Tuning a minibinder against a bacterial SRPBCC domain protein

The target is an SRPBCC domain-containing protein from bacteria, and the sequence used here may be just one domain of it. The site draws on the target's helices, strands and loops, mixing aromatic and methionine side chains with glycines and acidic residues. The binder is a helical miniprotein of 80 residues. Every structure and every effect on binding below is a computed estimate, and none has been measured.

Target sequence: MMNMNETKISKAASGKALIVTRDINAPVDAVWRAWTEAELLDQWWAPKPWKAVTKRMDFTEGGQWFYKMTGPDGEGQWCLVDFGTIDPGKSFTATSVFADEDGNKAPGFPNMYWKNEFTATATGTTITVEMSFDSEAELEQIVGMGFKEGFTMALGNLDELLA

Starting binder: SDPMEQMVRILAFALRFGEVEAPSVLDIIEKNGFDIEEVVERLRERLKKKPDAEELLERLDEFREELKELQEERRRRRRR

Co-folded model of the target and the binder:
Amino acid sequence: MMNMNETKISKAASGKALIVTRDINAPVDAVWRAWTEAELLDQWWAPKPWKAVTKRMDFTEGGQWFYKMTGPDGEGQWCLVDFGTIDPGKSFTATSVFADEDGNKAPGFPNMYWKNEFTATATGTTITVEMSFDSEAELEQIVGMGFKEGFTMALGNLDELLA
Amino acid sequence: SDPMEQMVRILAFALRFGEVEAPSVLDIIEKNGFDIEEVVERLRERLKKKPDAEELLERLDEFREELKELQEERRRRRRR
């Protein structure tokens, strides 16, 4: 472990969102690139030994990121991300879903609404990630599938990538 | 595109990915109107072919019992 900074995860007062914050010891432009370029996302987005394998990436408002969260045996789970508002170098929103290999949303699983913010600091960058849901029950479903642990491990990979 | 098959794929991924909680999985099963035993059997068939199958199948058997106990507990609470 190289980065001594801690990932903090809390539930919003509404009960429908998780707020993730972490200080990253890297310049904001490097952190922004790591969140927006498929070649970099493929290296850190998944907890090891899993990895994201991007099928397509179009980081524009209304564009998509379609990737497979892939295990060491090559099997995994497709995810589709639709990008919303992009404020370059500062923030972007997205909606992600579990999907099949054709990009169709998996029925019965929630929409996951992301808001990612990147703030320069004296020692690097603070990321603020809000992950929200249509209901508290849907938030609890994703948490109960190991999201907090998985995302915390992925952010550790990000530290390694940017070290 | 079969909803049961899609759910089973996602659950198999979640089980291999990390710890998965019975209340959360039961909610998904019940929301879709599926039967616990059918879901578990499909999970078993998918997981038994994996390199890490031995550990996962042991966990699945324990998980099956957790799901069934929780479902019965919820049914008892609704009948009160």

At the start, the binder's first helix lies across the site, with I10, F13 and F17 against target residues that include F98, F109, W50 and P47. The following loop and second helix meet the target's Q141, G144 and M145, and the third helix offers R46 to the target's E75. Each candidate is made from the best design so far, called the template, and compared with it. Mutations always refer to the binder.

Will V20P let the binder engage the target more strongly?

Prediction: No, less strongly. The binder's V20 sits in the loop after the first helix and rests on the target's M145. With proline there, the model finds no convincing bound arrangement. Proline restricts the backbone and lacks an amide hydrogen, so it may distort a loop whose next residue, E21, makes a backbone hydrogen bond with the target's G144. The starting design remains the template.

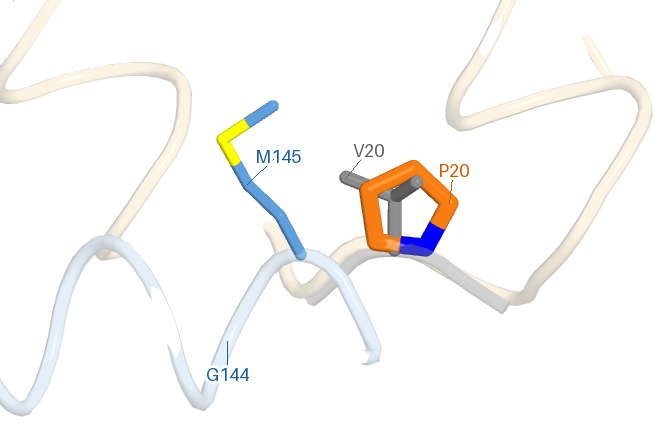
V20P near the target's G144 and M145, with the old side chain in gray, the new one in orange and target residues in blue. These views use one predicted model apiece and draw its polar contacts as dashes; the description keeps to bonds found in a majority of the models.

Does the A14F + S24A + I28V variant still hold onto the target as well as before?

Prediction: Yes, and even better. In the first helix, A14 touches only the target's M145, while phenylalanine also reaches F98. In the second helix, S24A gives up a hydrogen bond to the backbone of the target's E140 but stays against Q141 and G144, and I28V keeps its contacts with F109 and Q141. The binder's N32 gains a hydrogen bond to the backbone of the target's P107. Fuller hydrophobic packing beside a trimmer second helix is a plausible explanation, though no single mutation can take the credit. All three go into the template.

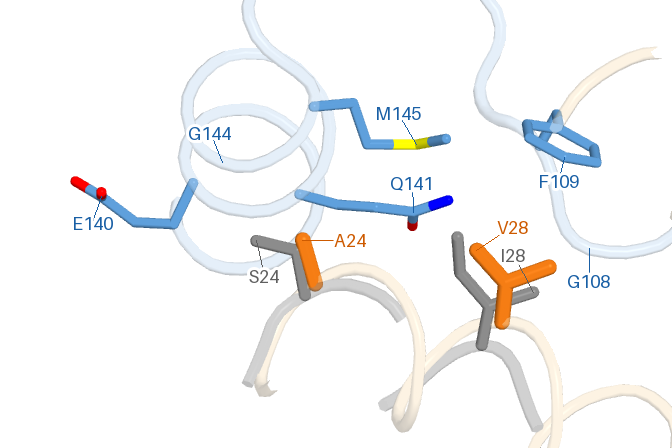
S24A + I28V with the target's G108, F109, E140, Q141, G144 and M145.

In which direction does R16S shift affinity for the target?

Prediction: Upward; affinity likely rises. R16, in the first helix, forms a salt bridge with the target's D73 in the starting design, but in the current template it only grazes W50, D73 and E75. Serine sits against the target's W50 and hydrogen-bonds to it, and the binder's F13 gains contact with the target's P47. A short polar group with a definite partner seems worth more than a long, loosely placed charge, even though the binder's E19 and K50 lose their respective contacts with the target's E149 and E75. R16S is kept.

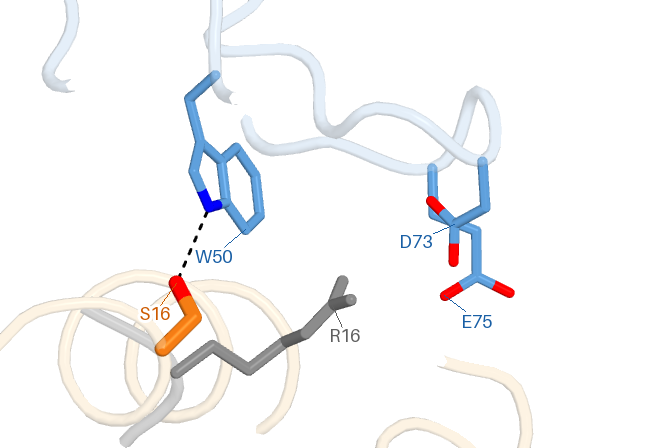
R16S beside the target's W50, D73 and E75.

Should we expect Q6M to boost binding?

Prediction: Yes, a boost is likely. Early in the first helix, Q6 hydrogen-bonds to the backbone of the target's A99 and lies against D100 and A106. Methionine loses the bond but keeps the packing. Meanwhile the binder's P3 meets the target's P107, its R9 hydrogen-bonds to Q77, and its L11 reaches M145. A flexible nonpolar side chain may let the whole helix settle more snugly. Q6M joins the template.

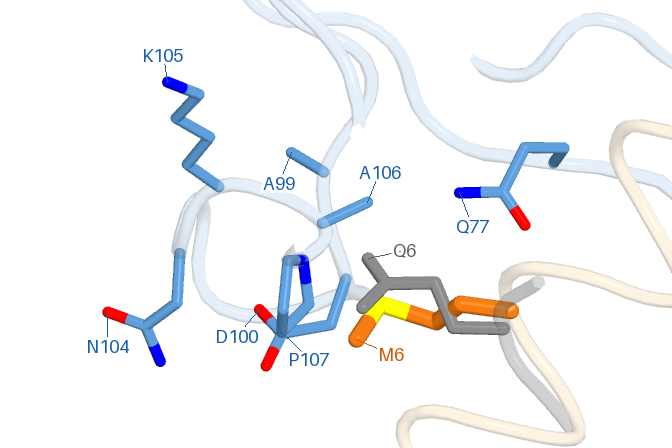
Q6M with nearby target residues, including A99, D100, A106 and P107.

How does P3A + F14A + V28I compare with the template?

Prediction: It probably underperforms by a wide margin. Alanine at position 3 still touches the target's P107, and isoleucine at 28 adds M145 to its contacts with F109 and Q141. At position 14, however, a ring that lies against the target's F98, M145 and G146 becomes a methyl group that hardly reaches M145. The binder's S16 also loses its hold on the target's W50. The missing ring is the obvious suspect, but the three mutations are not tested separately. The template stays as it is.

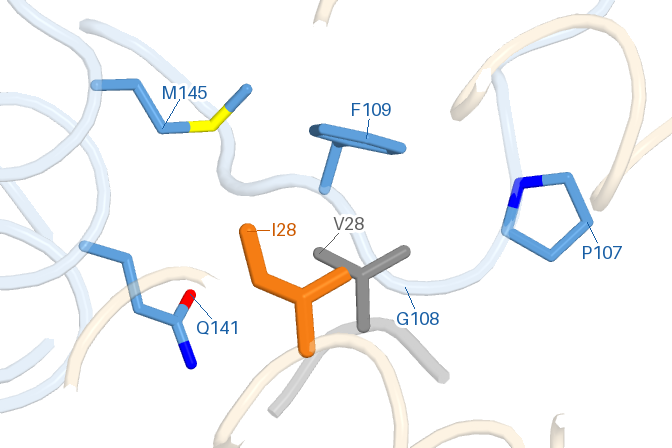
V28I among the target's P107, G108, F109, Q141 and M145.

Is the S16L variant predicted to bind the target more strongly?

Prediction: No, it appears to bind more weakly. Leucine still leans on the target's W50 but cannot form serine's hydrogen bond. Contacts shift along the helix: the binder's F17 picks up the target's P49 and W50, while its P3, R9 and F14 lose P107, Q77 and G146, respectively. With serine ahead of both arginine and leucine, this position seems to suit a small hydrogen-bonding side chain. S16 stays.

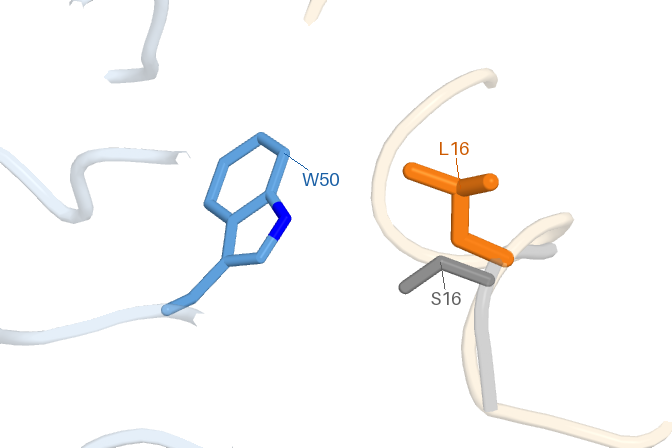
S16L next to the target's W50.

Will P51R let the binder engage the target more strongly?

Prediction: No, about as strongly. Position 51 lies in a binder loop after the third helix, and neither proline nor arginine makes lasting contact with the target. The site has several acidic residues, but a positive charge this far from them presumably has little to work with. The mutation is not kept.

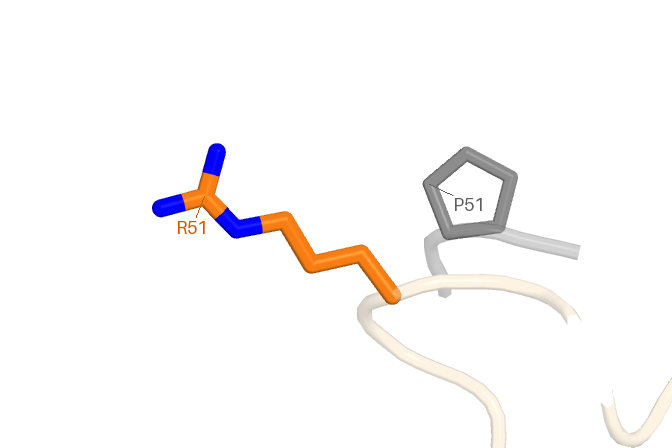
P51R, with the old binder laid onto the new pose and no target residue close enough to draw.

Does the A24Q variant still hold onto the target as well as before?

Prediction: No, it holds on far less well. A24, in the second helix, fits against the target's Q141, G144 and M145. Glutamine keeps the first two but loses M145, as do the binder's L11 and V25, and the hydrogen bond from its K31 to the target's Q141 disappears. Glycine has no side chain, so a partner helix can come very close to G144, and a long side chain probably props the helices apart. Alanine stays.

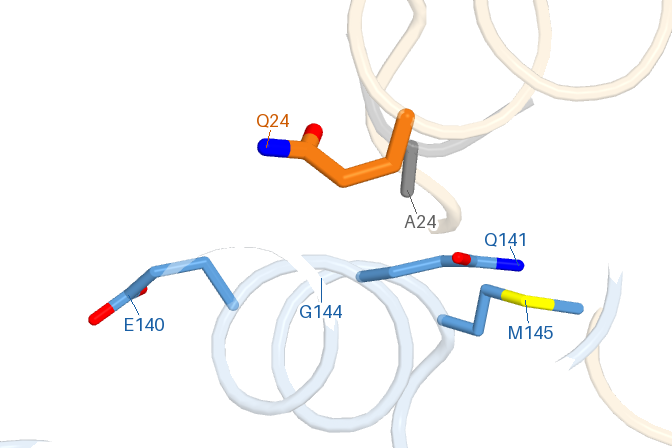
A24Q facing the target's E140, Q141, G144 and M145.

In which direction does M6W + F14I + A24Q shift affinity?

Prediction: Downward; affinity likely drops sharply. No reliable bound pose emerges, so there are no new contacts to read. The mutations disturb three packing points at once: M6 on the target's D100 and A106, F14 on F98, M145 and G146, and A24 on Q141, G144 and M145. Since A24Q alone is predicted to be very costly, this says little about tryptophan at 6 or isoleucine at 14. None is carried forward.

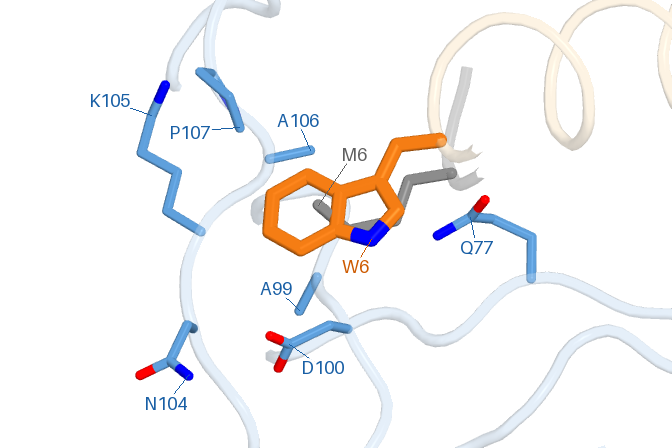
M6W with nearby target residues, including A99, D100, A106 and P107.

Should we expect G18A to boost binding?

Prediction: Yes, expect a boost. G18, just past the end of the first helix, has no consistent contact with the target. Alanine's methyl group reaches the target's E149. Alanine also narrows the backbone's options, so it may steady the turn as well as adding a little packing. G18A enters the template.

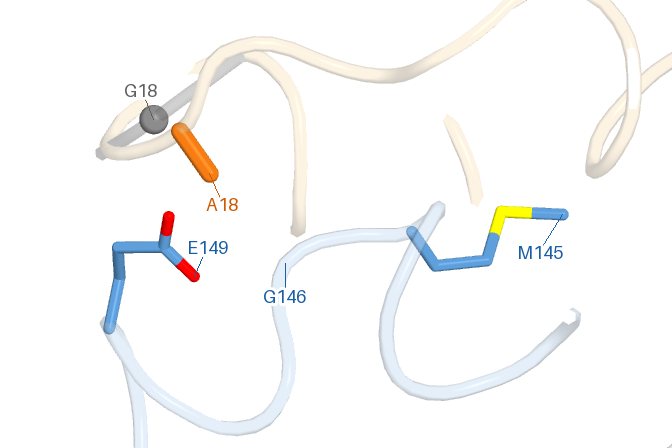
G18A near the target's M145, G146 and E149.

How does L11F + A12V + A24L compare with the template?

Prediction: It probably underperforms. The first helix actually gains contacts: phenylalanine at 11 adds the target's F109 to M145, and valine at 12 rests on W50, which alanine only brushes. But leucine at 24 loses the target's M145, and the binder's K31 loses both its contact with G108 and its hydrogen bond to Q141. The resemblance to A24Q suggests crowding at position 24, although the other two mutations may contribute. The template is unchanged.

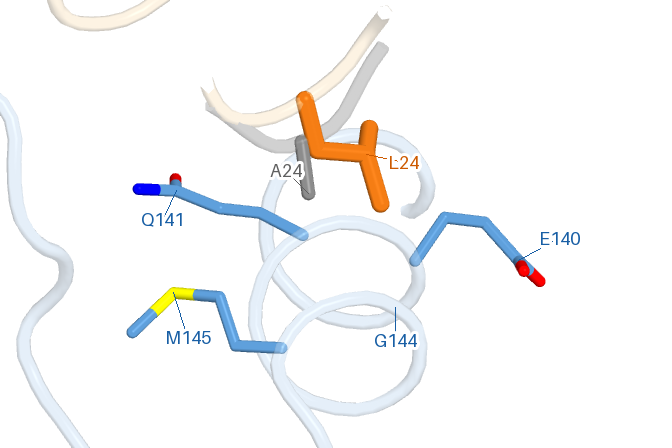
A24L facing the target's E140, Q141, G144 and M145.

Is the M7A variant predicted to bind the target more strongly?

Prediction: No, it appears comparable. In the first helix, both methionine and alanine at position 7 touch the target's F109. The binder's L11 slips off the target's M145 at no evident cost. Methionine's length seems dispensable, perhaps because the binder's I10 and V28 also cover F109. With nothing gained, M7 stays.

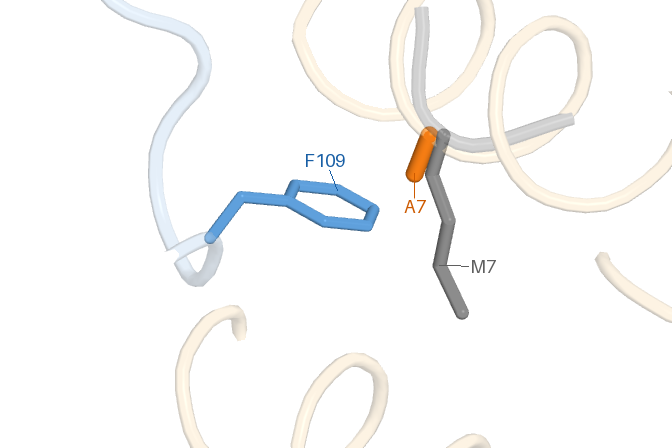
M7A beside the target's F109.

Will V20I let the binder engage the target more strongly?

Prediction: No, about as strongly. Isoleucine rests on the target's M145 as valine does, while the binder's L11 and A24 lose touch with that residue. Unlike proline, isoleucine preserves valine's branched shape and backbone amide, which may be why the loop accepts it. V20 stays.

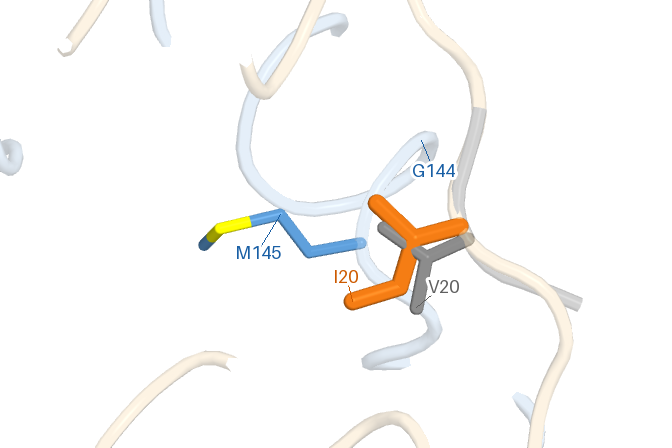
V20I near the target's G144 and M145.

Does the E21K + N32L + K50R variant still hold onto the target as well as before?

Prediction: Yes, just as well. Loop position 21 hydrogen-bonds to the target's G144 through its backbone, and the bond survives the charge reversal. In the second helix, N32L trades a hydrogen bond to the backbone of the target's P107 for added packing on G108, while the binder's K31 loses its contacts with G108 and Q141. The binder's loop position 50 only skims the target with either side chain. These effects may be small or may cancel, and the set is not adopted.

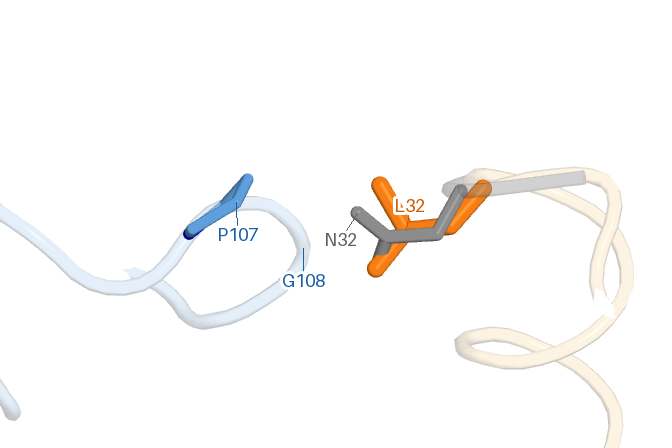
N32L beside the target's P107 and G108.

In which direction does P51R shift affinity now that the template carries G18A?

Prediction: Neither direction; affinity is likely unchanged. Once again, neither side chain at this loop position finds a steady partner on the target, so P51 stays.

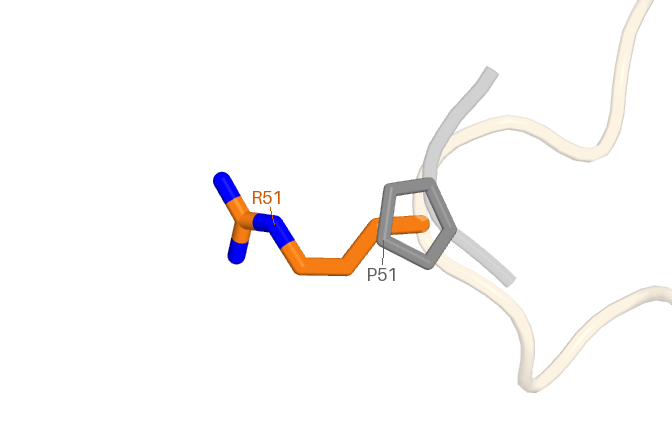
P51R, with no target residue close enough to draw.

The best design overall carries Q6M + A14F + R16S + G18A + S24A + I28V. It is predicted to bind far better than the starting design, and its interface is modelled with confidence.

Final binder: SDPMEMMVRILAFFLSFAEVEAPAVLDVIEKNGFDIEEVVERLRERLKKKPDAEELLERLDEFREELKELQEERRRRRRR

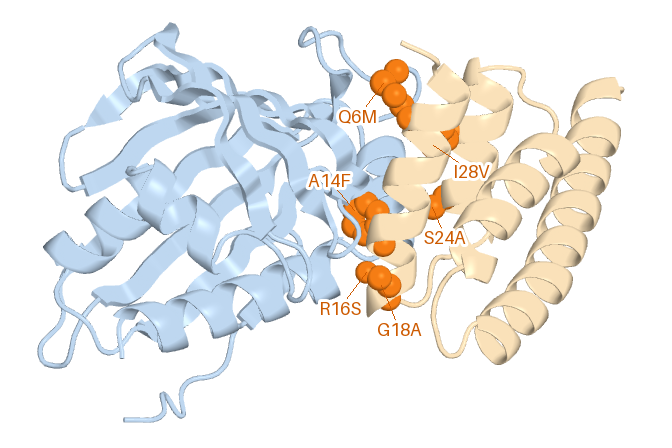
The final complex, with the target in pale blue, the binder in pale orange and the side chains that differ from the start as orange spheres.

What does this target want from a binder? The predictions favor a first helix with a broad nonpolar face: methionine at 6 against the target's D100 and A106, isoleucine at 10 against F98 and F109, and aromatic rings at 13 and 17 against the patch that includes P47, W50, M69 and M153. Positions 10, 13 and 17 are never varied, so their case rests on contacts alone. Phenylalanine at 14, against the target's F98 and M145, is also favored, though it is only tested alongside other mutations.

Around that face, the predictions favor small side chains: serine at 16 to hydrogen-bond with the target's W50, alanine at 18 against E149, and alanine at 24, where the second helix closes on Q141, G144 and M145. Valine or isoleucine at 20 covers the target's M145, valine at 28 sits on F109, and the backbone at 21 pairs with G144. Binder positions 7 and 51 look tolerant of the changes tried. The predictions argue against proline at 20, arginine or leucine at 16, probably shrinking position 14, and above all a long side chain at 24.